The target was UPF0235 protein DMENIID0002_01370.

Target sequence: MQYMSKIFNYNPNKKLAIIALKVKANAKTNKIGEFVIINNQYHLKLSIKAVPKDGKANDAIVNFLSKEWKICKNNFEIILGHTNILKLLAIKNIELDYLNLHLKHYIHKIEV

Starting nanobody, numbered sequentially along the chain: QWQLVESGGGLVQAGGSLRLSCTASGFTLRGHNAGWYRQTAGNEREWVAFILRGGFPFYADSVKGRFTISRDNAKNTVYLQMNSLKPEDTAVYYCAAKPAGSSSPGSDKAYWGQGTPVTVSS

Predicted starting complex, target first:
Amino acid sequence: MQYMSKIFNYNPNKKLAIIALKVKANAKTNKIGEFVIINNQYHLKLSIKAVPKDGKANDAIVNFLSKEWKICKNNFEIILGHTNILKLLAIKNIELDYLNLHLKHYIHKIEV
Amino acid sequence: QWQLVESGGGLVQAGGSLRLSCTASGFTLRGHNAGWYRQTAGNEREWVAFILRGGFPFYADSVKGRFTISRDNAKNTVYLQMNSLKPEDTAVYYCAAKPAGSSSPGSDKAYWGQGTPVTVSS
Repeated sequence: MQYMSKIFNYNPNKKLAIIALKVKANAKTNKIGEFVIINNQYHLKLSIKAVPKDGKANDAIVNFLSKEWKICKNNFEIILGHTNILKLLAIKNIELDYLNLHLKHYIHKIEV
Repeated sequence: QWQLVESGGGLVQAGGSLRLSCTASGFTLRGHNAGWYRQTAGNEREWVAFILRGGFPFYADSVKGRFTISRDNAKNTVYLQMNSLKPEDTAVYYCAAKPAGSSSPGSDKAYWGQGTPVTVSS
């Protein structure tokens, strides 16, 4: 748990996670990549087929992650939806162990 | 019409403090998530601190314990109190706000301020 706490923010009292994303829109496939460090912050790399218009890309992100992690779409929010590649994703009503079960698969190569 | 205006930046010695303000005009911050980013020359913007509509704050690891984000909905303003400043905190600081709870296309756009420069000298 301490290892994962360096990678994303989690508040157990609110059951709320904040994950930074680096998003490639207009990609050939939808794909979850690995965590990378950008400006001393961990970001989950994500490829999305949708065009790079903010609303369409944001909807595609939520739809894709909801399906991949089996988390209800209504639990997701892009909380600082700037129009660029770097986004902050909130996941509400989420247990830490459940989220870690999915996210551990993306971190096997990020030990500096 | 709709804008965010940052203020409070400047030059400060390492170990010093600054308080940044971000005031919205043309819309009400009360319904928005809001935050601060910073940018150094040649780099992408870096997330610093974020405060949810309900007032719950989040911080980047590099600023935890030193920076405090807060909001005053009556003054339509978000603040960043920066203590124990280090030379690596030198950057242009940008305020951003986005309507909370929106998932509709086009409605997800963030509002950005013009930035306020902060220089921390050693």

All structures and binding effects here are computed predictions, and experiments might show something different.

The first trial combined Leu52Trp in the binder's CDR2 with Ala97Trp in CDR3. Leu52 had grazed target Leu16 and Ile79, and Ala97 had grazed target Leu80. With these changes, the predicted association deteriorated, and the parent sequence was kept. The variant could not be placed reliably on the target. Two large indole rings may have needed more room than was available, though neither could be blamed individually.

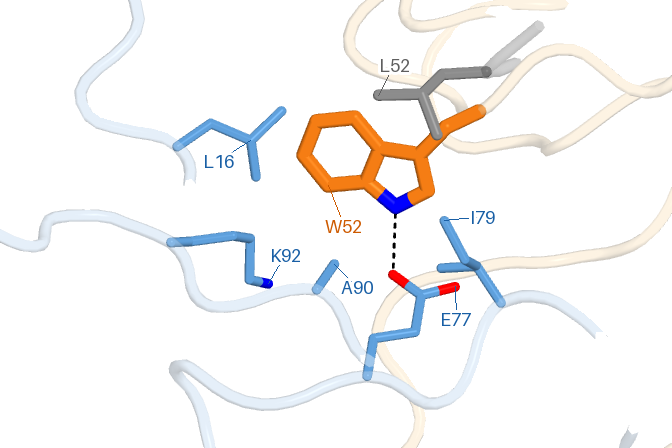
Leu52Trp near target Leu16, Glu77 and Ile79, with the old side chain gray, the new one orange and target residues blue. Dashes in these pictures mark polar contacts in a single prediction; only those that persist from model to model count as bonds in the text.

Trial 2 made Gly101Tyr in CDR3, where the glycine backbone had hydrogen-bonded to target Glu77. The computed effect on affinity was detrimental, and the change was dropped. No dependable binding arrangement emerged. Glycine permits backbone angles that other residues resist, and the loop may have needed them to reach the glutamate.

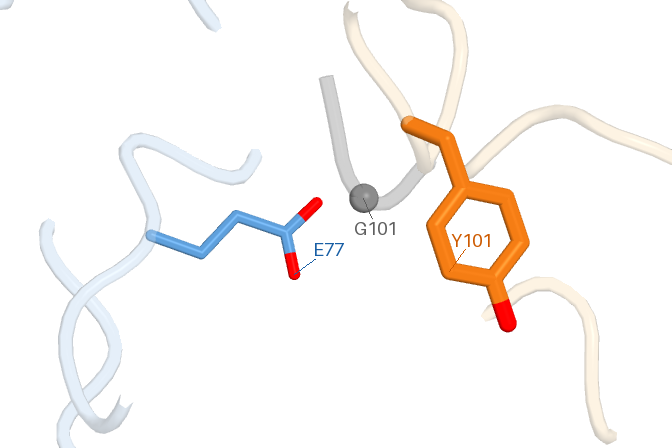
Gly101Tyr beside target Glu77, with the variant superimposed on the parent's pose.

Trial 3 introduced Asp108His at a CDR3 position that had no persistent contact with the target. This variant was predicted to bind more loosely and was set aside. Its placement was uncertain, and the parent's contacts did not explain the loss. The aspartate may have helped to shape the loop.

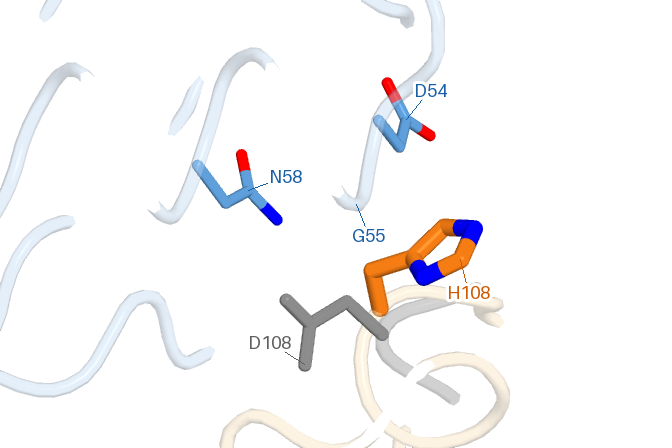
Asp108His with target Asp54, Gly55 and Asn58.

Trial 4 paired Phe58Met in CDR2 with Lys98Tyr in CDR3. Phe58 had rested against target Asn9, Leu16 and Ile18, while Lys98 had hydrogen-bonded to the backbone of target Ile78. The modelled interface was plausibly less stable, so neither change was kept. No convincing complex was obtained. Losing either the flat aromatic ring or the lysine's hydrogen bond could have been responsible.

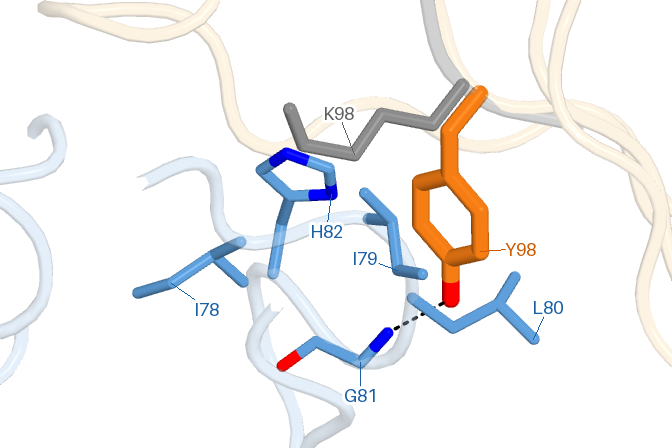
Lys98Tyr alongside the target segment from Ile78 to His82.

In trial 5, Ser102Asp replaced a CDR3 serine that had no regular partner on the target. The change was expected to leave the strength of the complex about the same, and the parent sequence stood. Asp102 brushed target Glu77, and binder Tyr37 and Arg45 settled against target His82, but these additions apparently brought no net benefit.

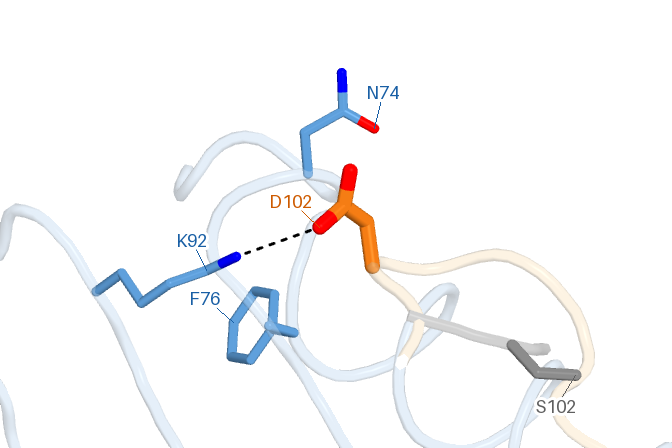
Ser102Asp near target Asn74, Phe76 and Lys92, with the parent superimposed on the new pose.

Trial 6 made Phe58Arg, replacing the ring that lay on target Asn9, Leu16 and Ile18. With arginine there, the modelled association seemed to deteriorate, and phenylalanine was retained. The new contacts could not be assigned with confidence. A charged side chain probably suited this largely nonpolar patch less well than an aromatic one.

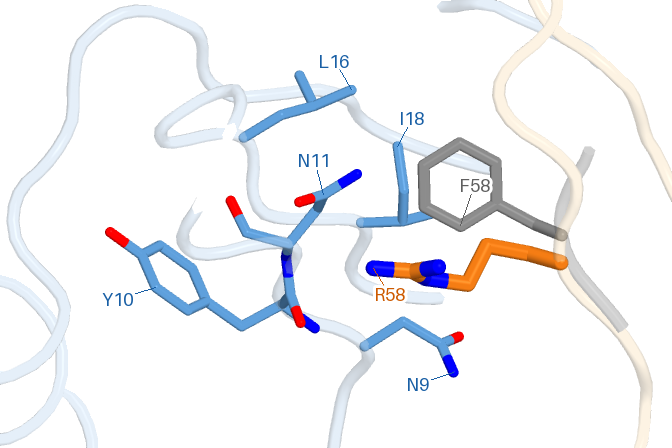
Phe58Arg with target Asn9, Asn11, Leu16 and Ile18.

Trial 7, Lys98His, altered the residue that hydrogen-bonded to the backbone of target Ile78. The predicted effect on affinity was unfavorable, and the change was discarded. The variant had no well-defined position on the target. Histidine is shorter and less flexible than lysine, and it may have failed to reach the same backbone carbonyl.

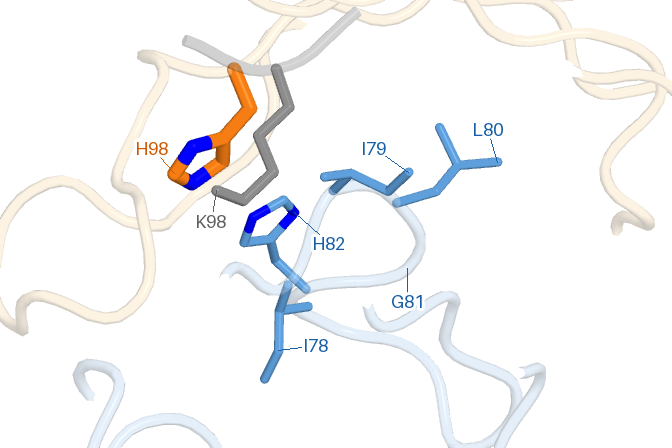
Lys98His beside target Ile78, Ile79 and Leu80.

Trial 8 exchanged the same hydrogen-bonding lysine through Lys98Trp. This binder was computed to hold the target more loosely, so the parent sequence again remained. No reliable geometry was found. Together with the histidine and tyrosine variants, the result suggested that a ring was a poor substitute for a slender chain ending in an amine.

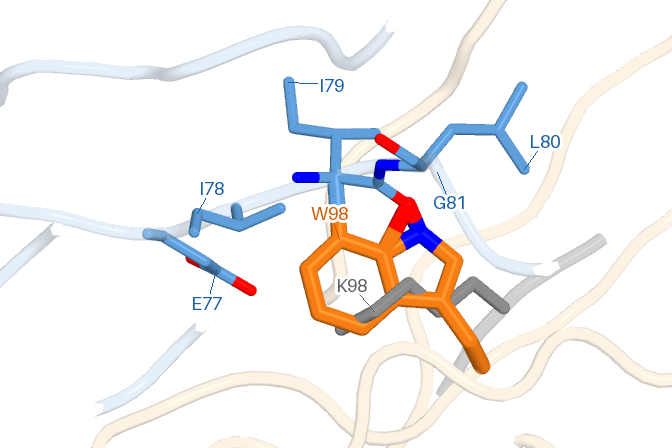
Lys98Trp alongside the target strand from Glu77 to Gly81.

Trial 9 placed Gly54Asp in CDR2, where the glycine had made no lasting target contact. The predicted interface was plausibly more stable, and the variant became the parent sequence. The binder's new Asp54 formed a salt bridge with target Lys14. The gain probably came from giving this loop lysine an oppositely charged partner, from a position with no contact to lose.

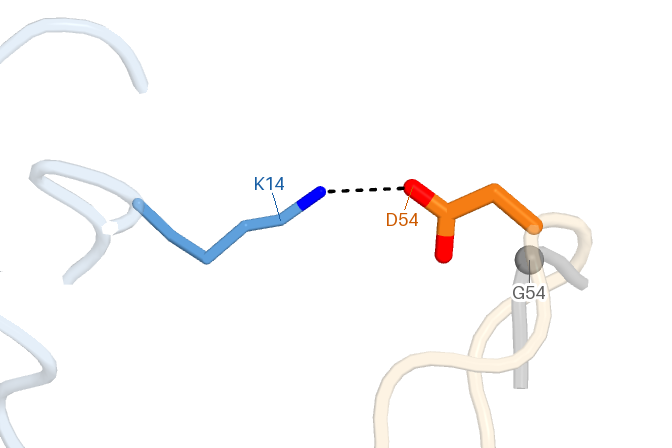
Gly54Asp and target Lys14.

Trial 10 made Pro105Ser in CDR3, where proline had lightly touched target Asn58 and Asp59. The complex was expected to be about as strong as before, and the change was not adopted. Serine kept only a glancing contact with target Asp59, which suggested that the proline ring was dispensable.

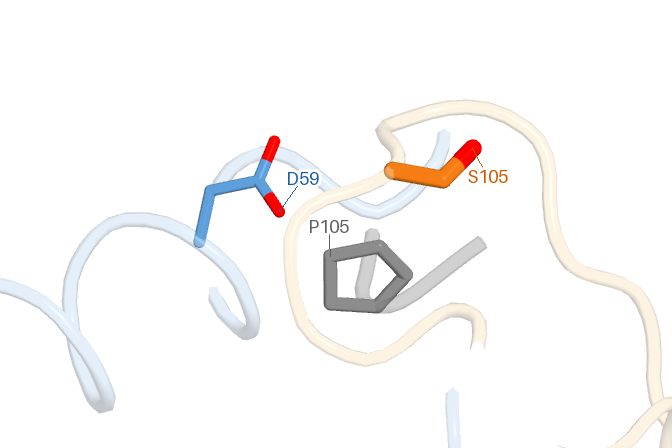
Pro105Ser near target Asp59, with the parent superimposed on the new pose.

Trial 11 applied Gly101Tyr to the parent sequence now carrying Asp54, in which the glycine backbone still bonded to target Glu77. With this change, the predicted association deteriorated sharply, and glycine stayed. Once more the variant could not be positioned with confidence. The added salt bridge apparently could not compensate for a bulky residue at this point in CDR3.

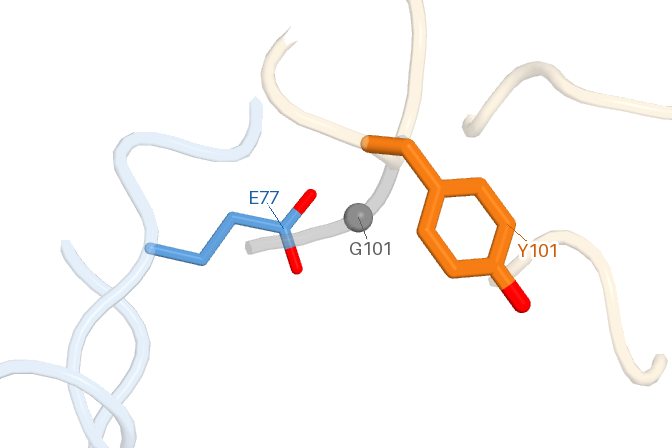
Gly101Tyr beside target Glu77, overlaid on the pose of the parent sequence.

Trial 12 joined Pro105Ser with Ala110Val, both in CDR3. Pro105 had skimmed target Asn58 and Asp59, and Ala110 had just reached target Gly81. The computed effect on affinity was beneficial, and both changes entered the parent sequence. Ser105 lightly touched target Asn58, Val110 grazed target Leu80 and Gly81, and binder Glu44 gained a hydrogen bond to target His82. Since Pro105Ser alone had been neutral, the valine probably mattered, by itself or with the serine, perhaps by offering more nonpolar surface to the target strand.

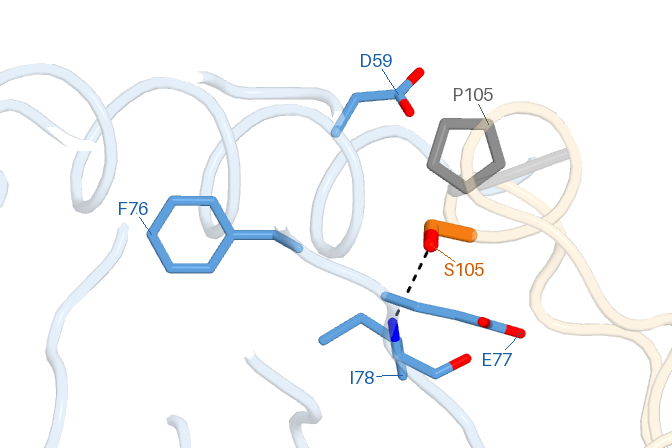
Pro105Ser with target Asp59, Phe76, Glu77 and Ile78.

Trial 13 made Asn33Lys in CDR1. The asparagine had hydrogen-bonded to target Glu77 and to the backbone of target Ile79. The variant was predicted to bind far more loosely and was rejected. It yielded no trustworthy complex. Although lysine might seem a natural partner for glutamate, the site probably needed the short amide, which can both donate and accept hydrogen bonds.

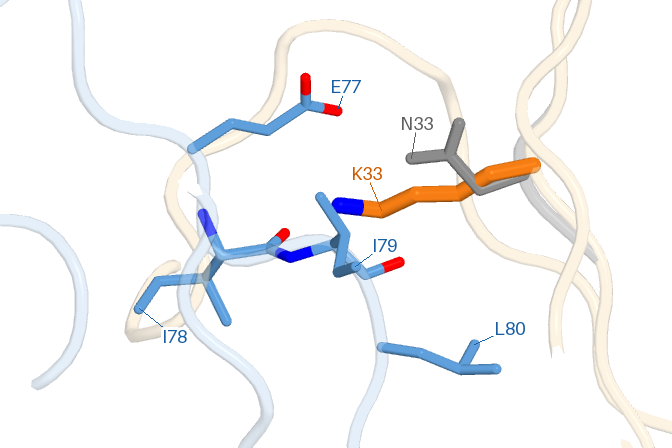
Asn33Lys beside target Glu77 to Leu80, with the variant superimposed on the parent's pose.

Trial 14, Ser102Pro, replaced a serine that by then made faint contact with target Phe76 and Glu77. The modelled interface was plausibly as stable as before, and the parent sequence was retained. Proline had no consistent target contact. As aspartate had also been tolerated here, this side chain seemed to contribute little.

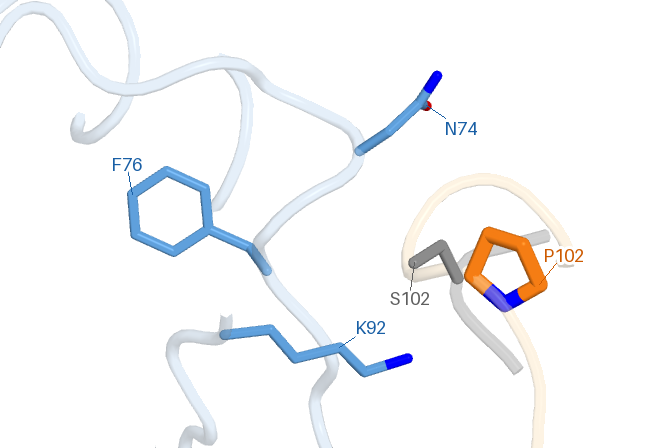
Ser102Pro with target Asn74, Phe76 and Lys92.

Trial 15 made Ala100Gly in CDR3, removing a methyl group from a residue that only grazed target Glu77. The change was expected to strengthen the complex and was carried forward. Glycine kept the same faint contact, while binder Asp108 gained a hydrogen bond to the backbone of the target's Asp54. The benefit may therefore have been indirect, with a freer backbone letting another part of the loop settle on the target.

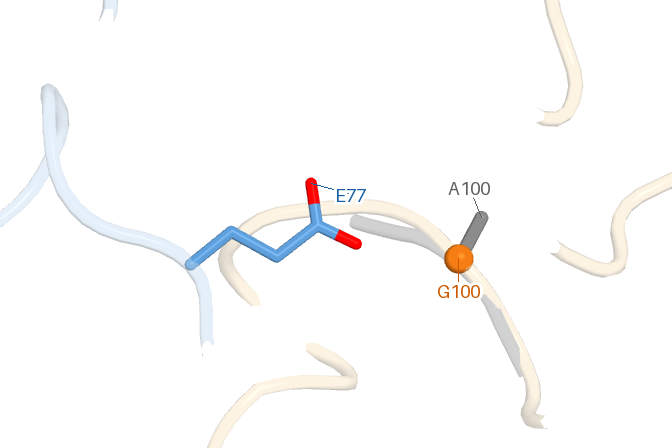
Ala100Gly and target Glu77.

Trial 16 introduced Phe50Leu in CDR2, where the ring had pressed against target Ile18, Ile79, Leu80 and Leu88. With leucine, the predicted association improved, and this variant became the parent sequence. Leu50 retained only the packing against target Leu88, and binder Lys98 came to lie against target Ile79. Binder Asn33 and Tyr37 lost their hydrogen bonds to the backbones of target Ile79 and Gly81, respectively. These contacts did not readily explain the gain, although a smaller hydrophobic residue may have eased crowding.

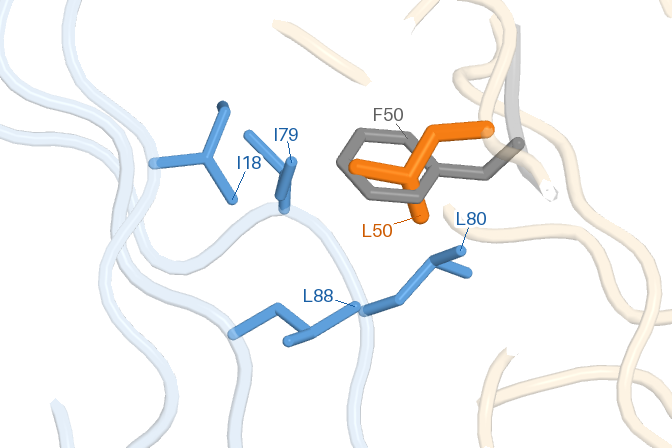
Phe50Leu among target Ile18, Ile79, Leu80 and Leu88.

Trial 17 made Phe56Asp in CDR2, replacing a ring that leaned on target Asn11 and Lys14. No appreciable effect on affinity was predicted, and phenylalanine was kept. Asp56 lay against target Lys14 and formed a salt bridge with it, but binder Asp54 lost its own bridge to that lysine. Binder Ser105 also lost its backbone hydrogen bond to target Asn58 and its packing against target Glu77. The second carboxylate seemed mainly to have taken over the partner of the first.

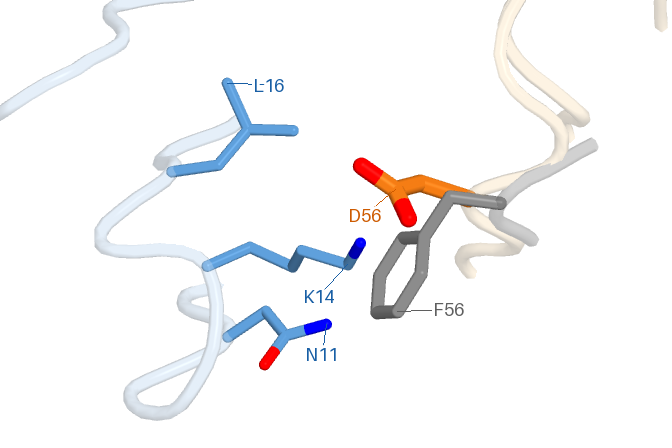
Phe56Asp with target Asn11, Lys14 and Leu16.

The best design overall came from trial 16 and carried Phe50Leu, Gly54Asp, Ala100Gly, Pro105Ser and Ala110Val. It was predicted to bind far better than the starting nanobody, and its interface was modelled with confidence.

Final sequence: QWQLVESGGGLVQAGGSLRLSCTASGFTLRGHNAGWYRQTAGNEREWVALILRDGFPFYADSVKGRFTISRDNAKNTVYLQMNSLKPEDTAVYYCAAKPGGSSSSGSDKVYWGQGTPVTVSS

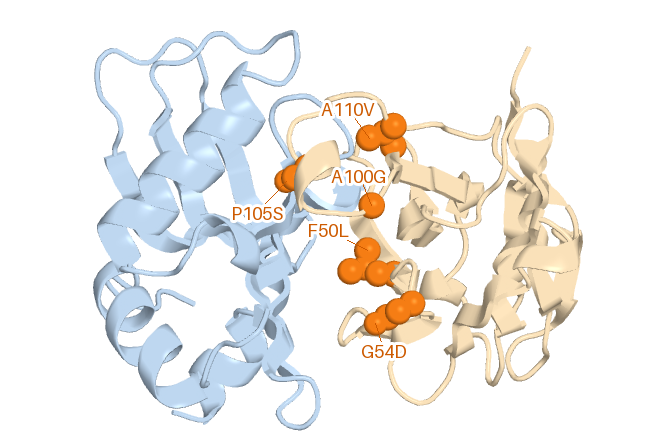
The whole final complex, with the target pale blue, the binder pale orange and the side chains that differ from the start as orange spheres.

The predictions favored a binder that met the target strand from Glu77 to Leu80 with well-placed hydrogen bonds. These came from a short amide at binder position 33, a long, flexible lysine at 98 and the backbone of a glycine at 101. Further along CDR3, the backbone of residues 105 to 107 and the aspartate at 108 bonded to target Asn58. Glycine at 100 was preferred, as was valine at 110 alongside serine at 105, whereas position 102 was permissive.

In CDR2, the predictions favored an aromatic ring at 58 over target Leu16 and Ile18, leucine at 50 against target Leu88, and one carboxylate at 54 for target Lys14, beside which binder Phe56 also lay. Binder Leu52 covered target Ile79, and framework residues Glu44, Arg45, Trp47 and Trp112 extended the interface across target Asn39, Gln41, His82, Leu86 and Leu88. The changes to avoid were rings at 98 or 101, long cationic side chains at 33 or 58, histidine at 108, and paired tryptophans at 52 and 97.